# Editing a minibinder against a bacterial DUF2218 protein

A proline sits in a strand on the surface of a bacterial DUF2218 domain-containing protein, with a polar loop and a helix bearing methionines and acidic side chains nearby. This is the target site for a 64-residue minibinder, which lays its first two helices across it.

Target sequence: MTRSPRLRDDQVMERIVRPAVDRILRDGELDRLDIIEGRSRNLIDVRITVGDEVLTLPVTVPRADDDEAITEMAEHFFDMLQDEVAESSFAWGELRGQSP

Starting binder: SLEVLYQFFDYLRHNIDRELAYRFLEAYDEAEDAEDFVRKMKEELGDDAEEVEDHIERFIEEMA

Backbone model:
Amino acid sequence: MTRSPRLRDDQVMERIVRPAVDRILRDGELDRLDIIEGRSRNLIDVRITVGDEVLTLPVTVPRADDDEAITEMAEHFFDMLQDEVAESSFAWGELRGQSP
Amino acid sequence: SLEVLYQFFDYLRHNIDRELAYRFLEAYDEAEDAEDFVRKMKEELGDDAEEVEDHIERFIEEMA
Repeated sequence: MTRSPRLRDDQVMERIVRPAVDRILRDGELDRLDIIEGRSRNLIDVRITVGDEVLTLPVTVPRADDDEAITEMAEHFFDMLQDEVAESSFAWGELRGQSP
Repeated sequence: SLEVLYQFFDYLRHNIDRELAYRFLEAYDEAEDAEDFVRKMKEELGDDAEEVEDHIERFIEEMA
């Protein structure tokens, strides 16, 4: 057993998931945000509920002390969410998250 | 690196199919080393492996 733990779920939420969600979804759109464990040891799903649509995106959870990997995962999560939202019925064709 | 991993995930998701892309991520997380991962992925991809070989090779380099 390693003593170098993966990033905790609350830190995954704060450092990877919420930054993207806050930039891409508008006020009132987010109904539910869940981290789903059990896909594999370090692979989780993030489930994002917007009205009657559910978006599911993977996160490969980095080690808690690997800030570079955390930043990289946050960037990829943002890109994936942006794509999924642009294909959704509630935001069809919109490119969101381009705020400086 | 996660950059190469998710570039390939994105490629698979858009060009082949979403389920295979998820199995790719699972295989990466479970593999013992890069060689074990590549063997698993080539077997899963079958004929499609030839199409993505350059991406697999780049991924191996980044994992090593």

All structures and binding effects here are model predictions, and experiments might tell a different story. Each step edits the reference, meaning the best binder so far, and its edits carry forward only if the result ranks better.

Step 1. What does E3N+Y22L do? The binder's E3 rests against target H76, while its Y22 touches target R39 and P58 and hydrogen-bonds to the T56 backbone. Prediction: the design ranks better and becomes the reference. N3 hydrogen-bonds to H76 and touches target E72, while L22 keeps R39 and P58 but gives up the backbone bond. Removing a negative charge near E72 may help, though neither edit is tested alone.

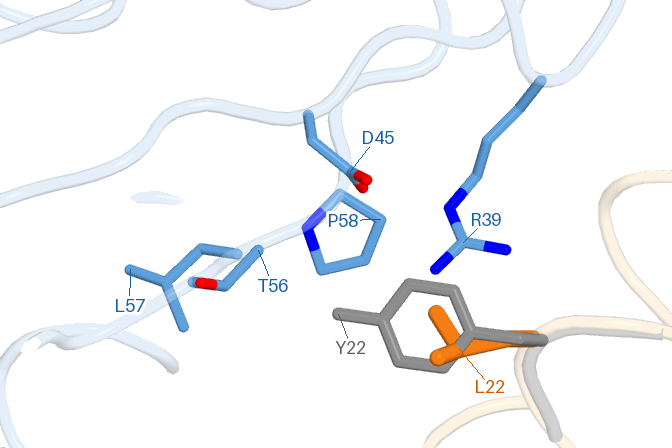
Y22L near target R39, T56 and P58, with the old side chain gray, the new one orange and target residues blue. Each close-up shows one of several predicted models, with close polar atoms joined by dashes; only those that persist from model to model count as bonds in the text.

Step 2. How does L2I+D17S+A49Y fare? Binder L2 lies against target T60, A69 and M73, with a backbone hydrogen bond to E72; binder D17 and A49 make no lasting contact. Prediction: these edits are predicted to boost binding and join the reference. I2 adds packing against E72, binder N3 gains hydrogen bonds to it, and binder L5 reaches T60, although binder R13 loses its salt bridge to target E84. The first helix may sit more snugly, and shedding D17's charge may suit this acidic site.

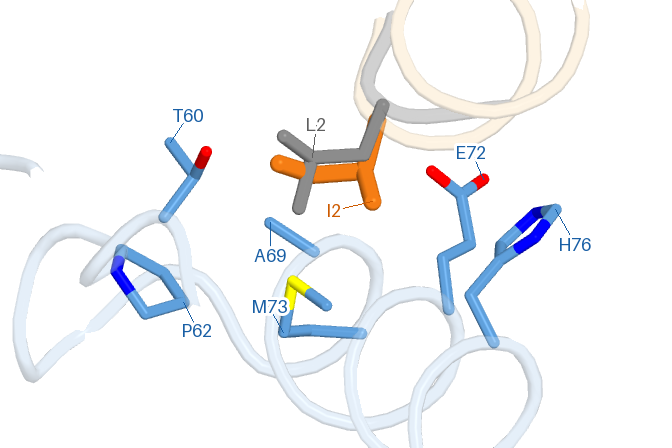
L2I among target T60, A69, E72 and M73.

Step 3. What about F9Y+L22M+E26Y? Binder F9 touches target P58 and M80, binder L22 touches P58, and binder E26 meets target L43 and forms a salt bridge with R39. Prediction: the design ranks about the same, so the reference stays. Y9 and M22 keep the same partners, while Y26 trades R39 for target S40 and a hydrogen bond to D45. These positions seem to have some latitude, though gains and losses could be cancelling.

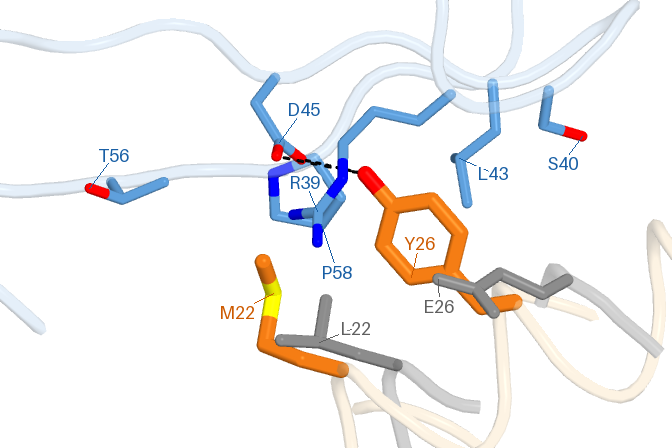
E26Y and L22M beside target R39, S40, D45 and P58.

Step 4. What follows from I2F+Y6V? Binder I2 touches target T60, A69, E72 and M73. Binder Y6 lies against target T60, M73, H76 and M80, hydrogen-bonding to T60's side chain and backbone. Prediction: this is a far poorer predicted binder. F2 extends to target V61 and P62, but V6 reaches only H76. Valine is probably too short to fill the space between the target's helix and strand.

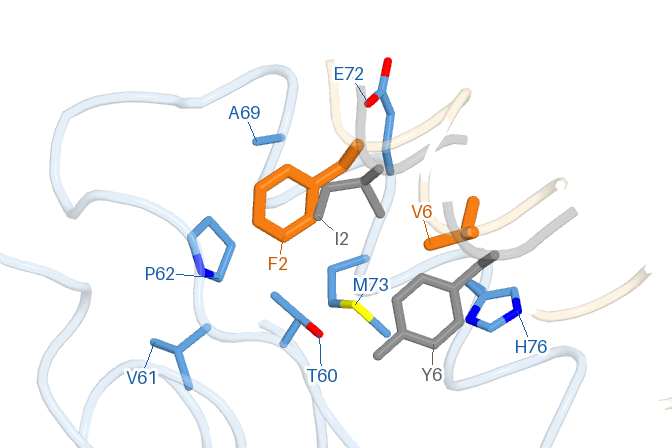
I2F and Y6V with target T60, P62, M73 and H76.

Step 5. Where does I2S+Y6R+R18M land? Binder I2 and Y6 share target T60 and M73, while binder R18 hydrogen-bonds to the target's T56 backbone and pairs with its E84. Prediction: it ranks far worse. S2 only hydrogen-bonds to target E72, R6 touches target H76 and pairs with D79, and M18 merely grazes target P58. The new polar contacts apparently cannot repay the lost nonpolar packing and R18's links.

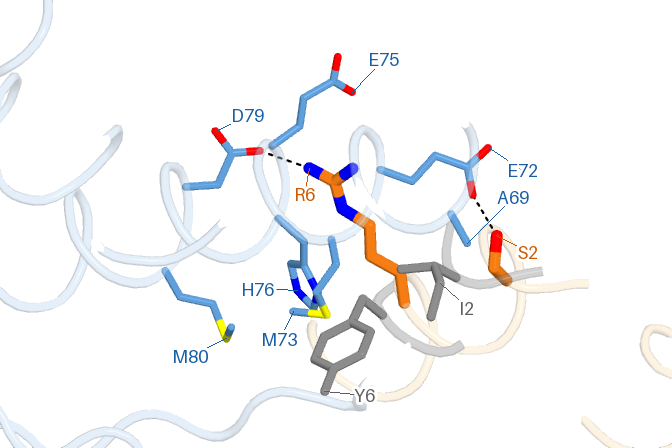
Y6R and I2S near target E72, M73, H76 and D79.

Step 6. What is the effect of S1H+Y6F+L22A? Binder S1 skims target E72, binder Y6 bonds to target T60 through its hydroxyl, and binder L22 covers target P58. Prediction: the set is predicted to diminish binding greatly. H1 still skims E72, F6 keeps tyrosine's packing without its hydrogen bonds, and A22 leaves P58. Binder R18 also loses its bond to target T56, so a looser hold along the strand is a plausible cause.

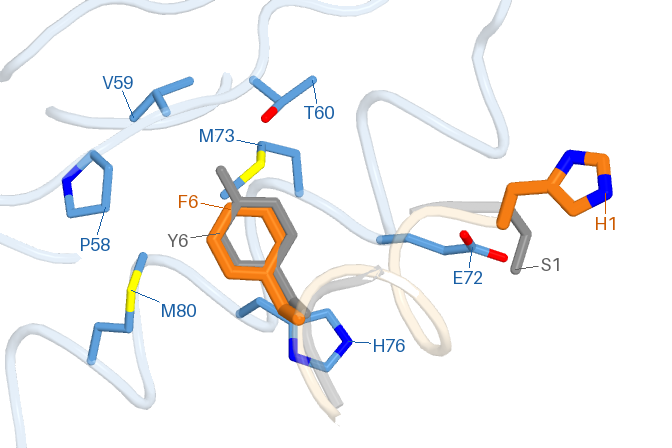
Y6F and S1H with target T60, E72, M73 and M80.

Step 7. How does N3K+Y6T+D29L compare? Binder N3 hydrogen-bonds to target E72 and H76, binder Y6 to target T60, and binder D29 to the target loop of S40, R41 and N42. Prediction: it ranks far worse, and the binder cannot be placed reliably on the target. There are no new contacts to interpret, but disturbing both binding helices at once may remove too much support.

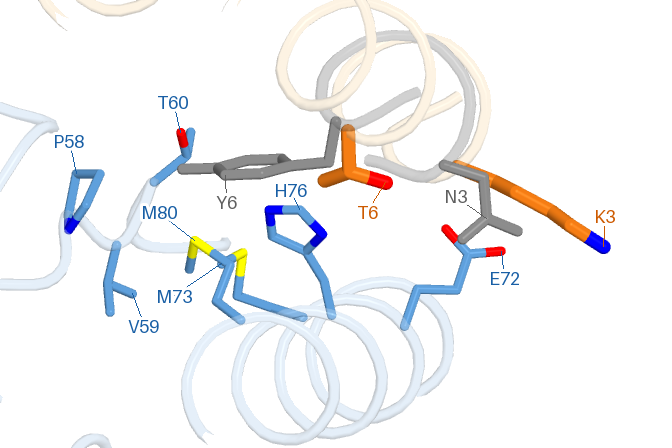
Y6T and N3K, shown with target T60, E72 and H76.

Step 8. What happens with Y6M+Q7D+A64Q? Binder Y6 spans target T60, M73, H76 and M80, binder Q7 brushes H76, and binder A64 has no regular partner. Prediction: predicted binding is essentially unchanged, and the reference stands. M6 loses T60 but keeps M73, H76 and M80, while D7 and Q64 add no contacts. A flexible nonpolar chain may fit the target helix well enough to do without tyrosine's hydrogen bonds.

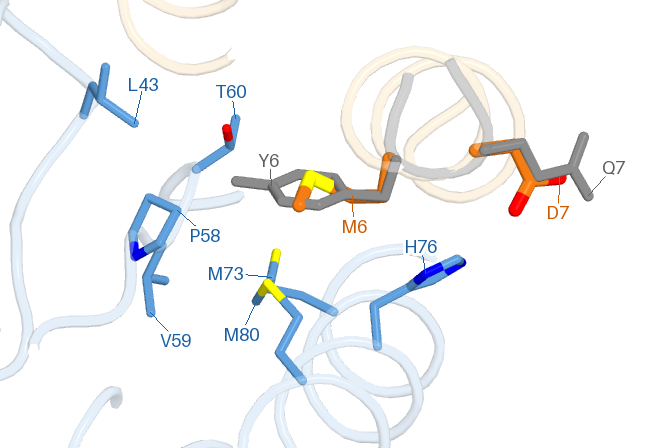
Y6M and Q7D beside target T60, M73, H76 and M80.

Step 9. What comes of F9Y+R18A+L25F? Binder F9 touches target P58 and M80, binder R18 links target T56 and E84, and binder L25 rests on target L43 and P58. Prediction: the result is a much poorer predicted binder. Y9 loses P58, A18 loses both partners, and F25 adds target T60. Since Y9 is tolerated in step 3, the missing arginine or the bulkier F25 is the likelier cause.

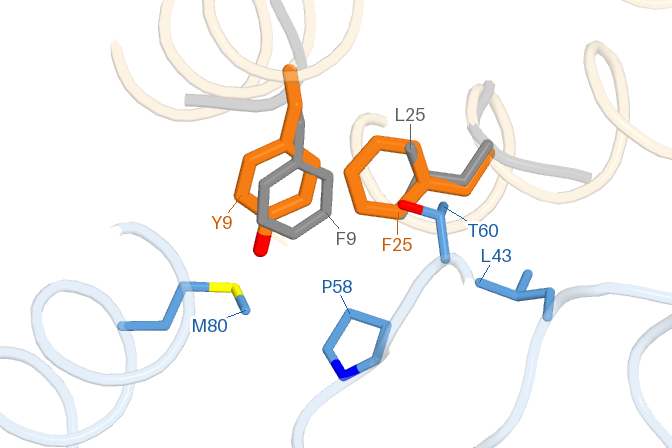
L25F and F9Y with target L43, P58, T60 and M80.

Step 10. How does I2Y+R18N rank? Binder I2 sits by target T60, A69, E72 and M73, and binder R18 reaches target T56 and E84. Prediction: it ranks worse than the reference. Y2 keeps isoleucine's partners, adding target P62 and a hydrogen bond to the T60 backbone, but N18 has no lasting contact and binder N3 loses its bonds to E72. Asparagine probably lacks the reach that position 18 needs.

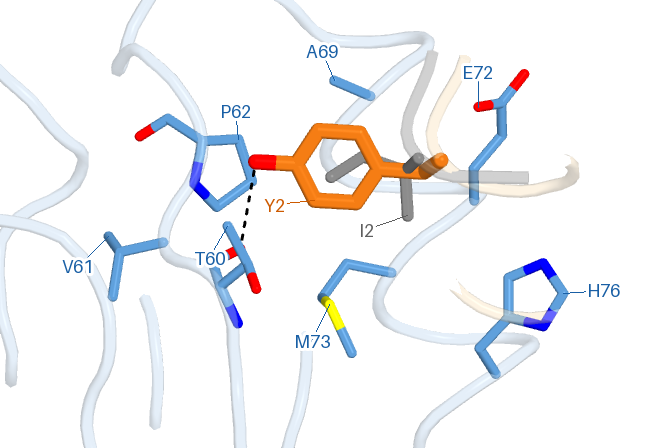
I2Y among target T60, P62, A69, E72 and M73.

Step 11. What does R18P+L22I+E26Y bring? Binder R18 and E26 form salt bridges with target E84 and R39 respectively, and binder L22 touches target P58. Prediction: the combination is predicted to diminish binding. I22 keeps P58 and Y26 lies against target R39, S40 and L43, but P18 disengages. With Y26 tolerated in step 3, suspicion falls on proline, which cannot supply arginine's charge or hydrogen bond.

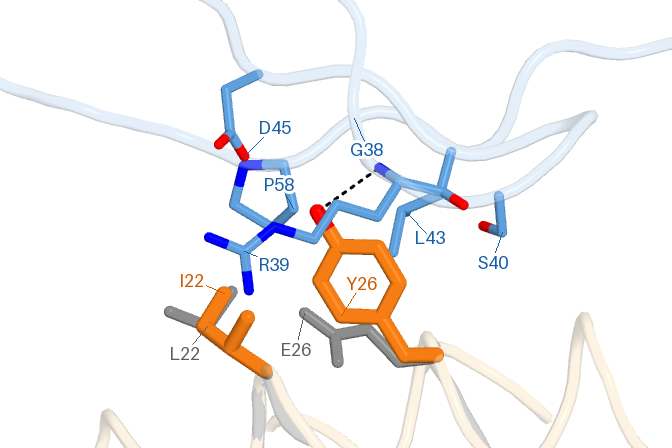
E26Y and L22I near target R39, S40, L43 and P58.

Step 12. And I2Q+R18I+E26Y? Binder I2 nestles by target A69 and M73, binder R18 holds target T56 and E84, and binder E26 pairs with target R39. Prediction: this design ranks far worse, with no dependable bound arrangement. Contacts cannot explain the result, though a polar residue at a largely nonpolar spot and a nonpolar one near E84 both look mismatched.

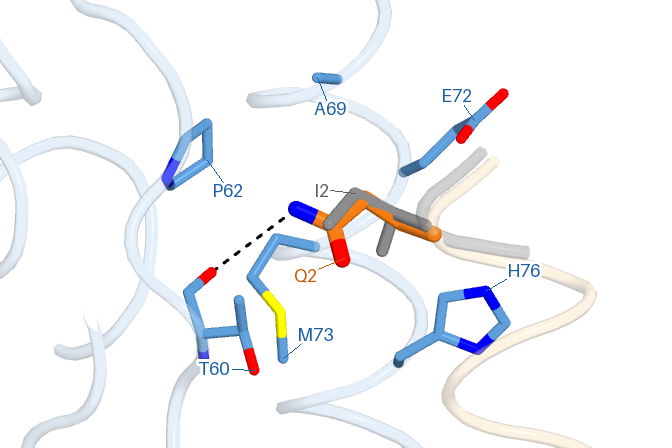
I2Q, shown with target T60, A69, E72 and M73.

Step 13. What changes with E26Q+D29Q+E30T? These binder acids face the target loop: E26 pairs with its R39, D29 hydrogen-bonds along S40 to N42, and E30 touches S40. Prediction: the edits are predicted to diminish binding sharply. Q26 touches R39 without a salt bridge, while Q29 and T30 make only glancing contact. Step 3 loses that salt bridge at no net cost, which points to D29's hydrogen bonds or the combined negative charge facing the loop's arginines.

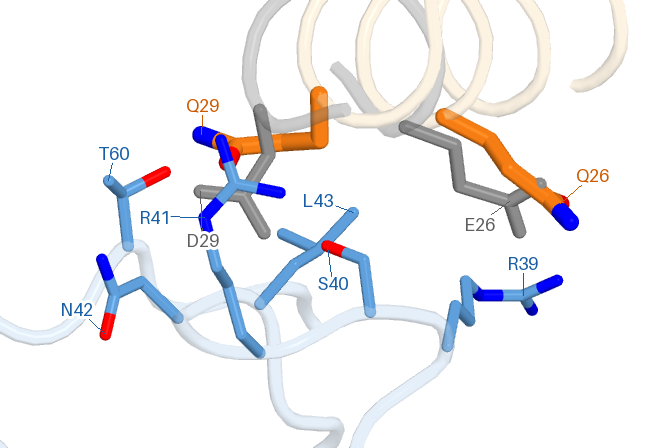
D29Q and E26Q beside target R39, S40, R41 and N42.

Step 14. How does I2W+R18Y+E26I turn out? Binder I2 touches target T60, A69, E72 and M73, while binder R18 and E26 pair with target E84 and R39. Prediction: a far poorer predicted binder results. W2 adds target P62 and a bond to the T60 backbone, and Y18 keeps the bond to target T56, but both salt bridges vanish and I26 makes little contact. Extra contact at position 2 seems unable to offset those losses.

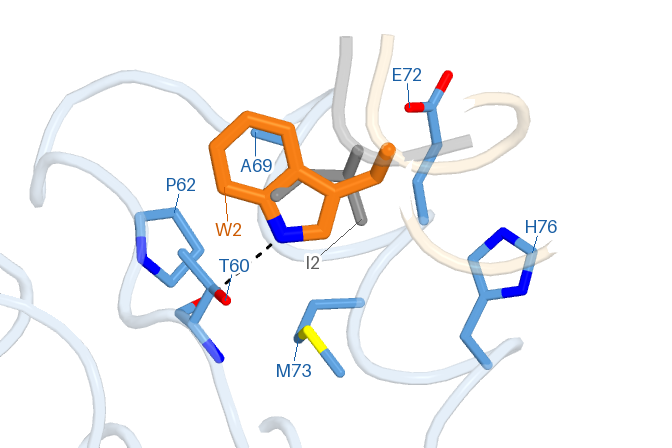
I2W among target T60, P62, A69 and M73.

Step 15. What results from I2R+N3H? Binder I2 lies against target T60, A69, E72 and M73, and binder N3 hydrogen-bonds to target E72 and H76. Prediction: the pair ranks worse. R2 hydrogen-bonds to T60 but leaves M73, H3 only brushes E72, and binder Y6 loses part of its hold on T60. The changes suggest that the first helix shifts to a less favorable seat.

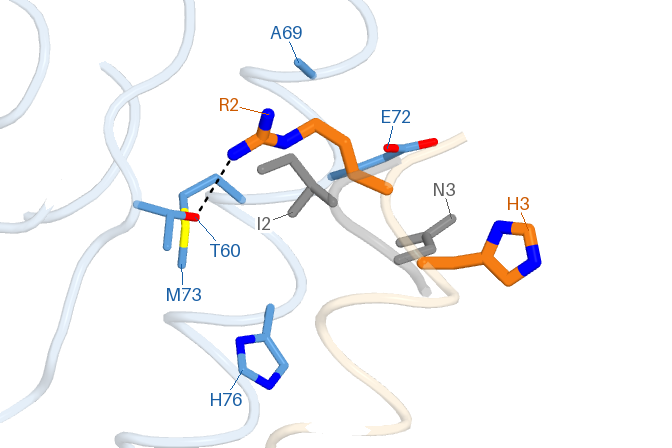
I2R and N3H with target T60, A69, E72 and H76.

Step 16. Where does L5H+Y6F+L25M stand? Binder L5 and Y6 both touch target T60, and binder L25 covers target L43 and P58. Prediction: it ranks far worse. H5 disengages, F6 loses T60 and target M80, M25 loses P58, and binder I2 slips off T60 and target M73. Given step 8, this broad loss of packing is a likelier explanation than the missing hydroxyl alone.

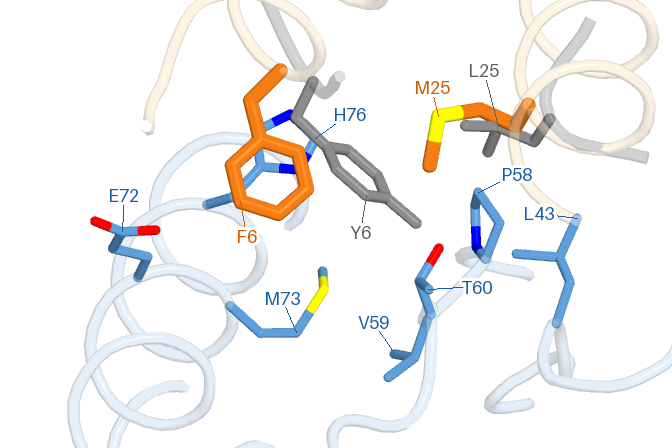
Y6F and L25M near target L43, P58, T60 and M73.

Step 17. What does I2V+R18K+L25F do? Binder I2 touches target T60 and the target helix, binder R18 links target T56 and E84, and binder L25 meets target L43 and P58. Prediction: these edits are predicted to diminish binding greatly. V2 loses T60, K18 keeps E84 but loses T56, and F25 moves against T60 as binder Y6 loses its packing there. The shorter side chains may fall short of the strand, and F25 may crowd it.

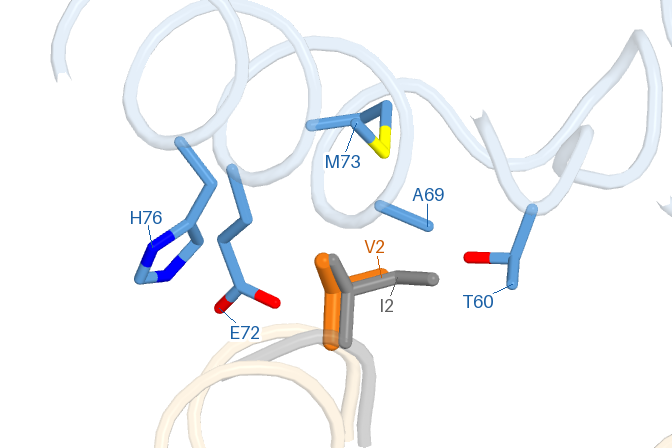
I2V beside target T60, A69, E72 and M73.

Step 18. How does D10K+R13K+E44A fare? Binder R13 forms a salt bridge with target D83, while binder D10 and E44 have no consistent partners. Prediction: this is a better predicted binder, and it becomes the reference. K10 only brushes D83 and K13 only brushes target E84, so direct contacts do not explain the gain. A less negative binder may simply suit the acidic target helix.

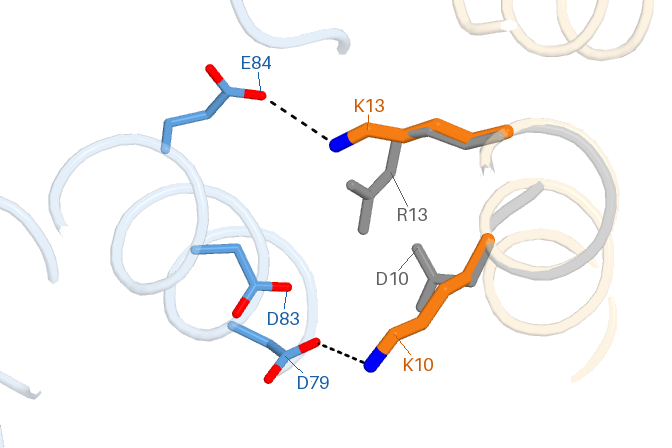
R13K and D10K near target D79, D83 and E84.

The best design overall combines steps 1, 2 and 18, giving L2I+N3 in the first turn and, in full, L2I+E3N+D10K+R13K+D17S+Y22L+E44A+A49Y. It ranks far better than the start, and its interface is predicted with confidence.

Final binder: SINVLYQFFKYLKHNISRELALRFLEAYDEAEDAEDFVRKMKEALGDDYEEVEDHIERFIEEMA

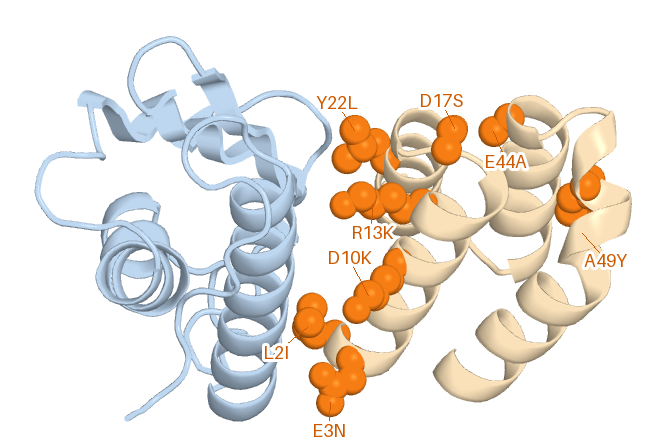
The whole final complex, with the target pale blue, the binder pale orange and side chains that differ from the start as orange spheres.

So what does this target want? On the binder's first helix, the predictions favor nonpolar packing from I2, L5, Y6 and F9 across target P58, T60, A69, M73 and M80, with binder N3 hydrogen-bonding to target E72 and H76. Position 6 suits tyrosine, which joins the target's strand and helix, although methionine is tolerated. Designs with valine, threonine, arginine or phenylalanine there all rank far worse, and none with an aromatic, polar or smaller residue replacing I2 comes out ahead.

On the second helix, the predictions favor arginine at 18 to reach the target's T56 backbone, medium-sized nonpolar side chains such as leucine at 22 and 25 around target P58, and aspartate at 29 to hydrogen-bond with the target's S40 to N42 loop. Every design that replaces R18 ranks worse, even with lysine. Its salt bridge to target E84 is absent from the final complex, so the backbone bond may be the more durable feature.

Because the edits always come in groups, these preferences are inferences. The predictions favor keeping the binder's acids beside the target's arginine-bearing loop and reducing negative charge near its acidic helix, while avoiding phenylalanine at 25, the loss of R18 or D29, and any broad loss of packing along the target strand.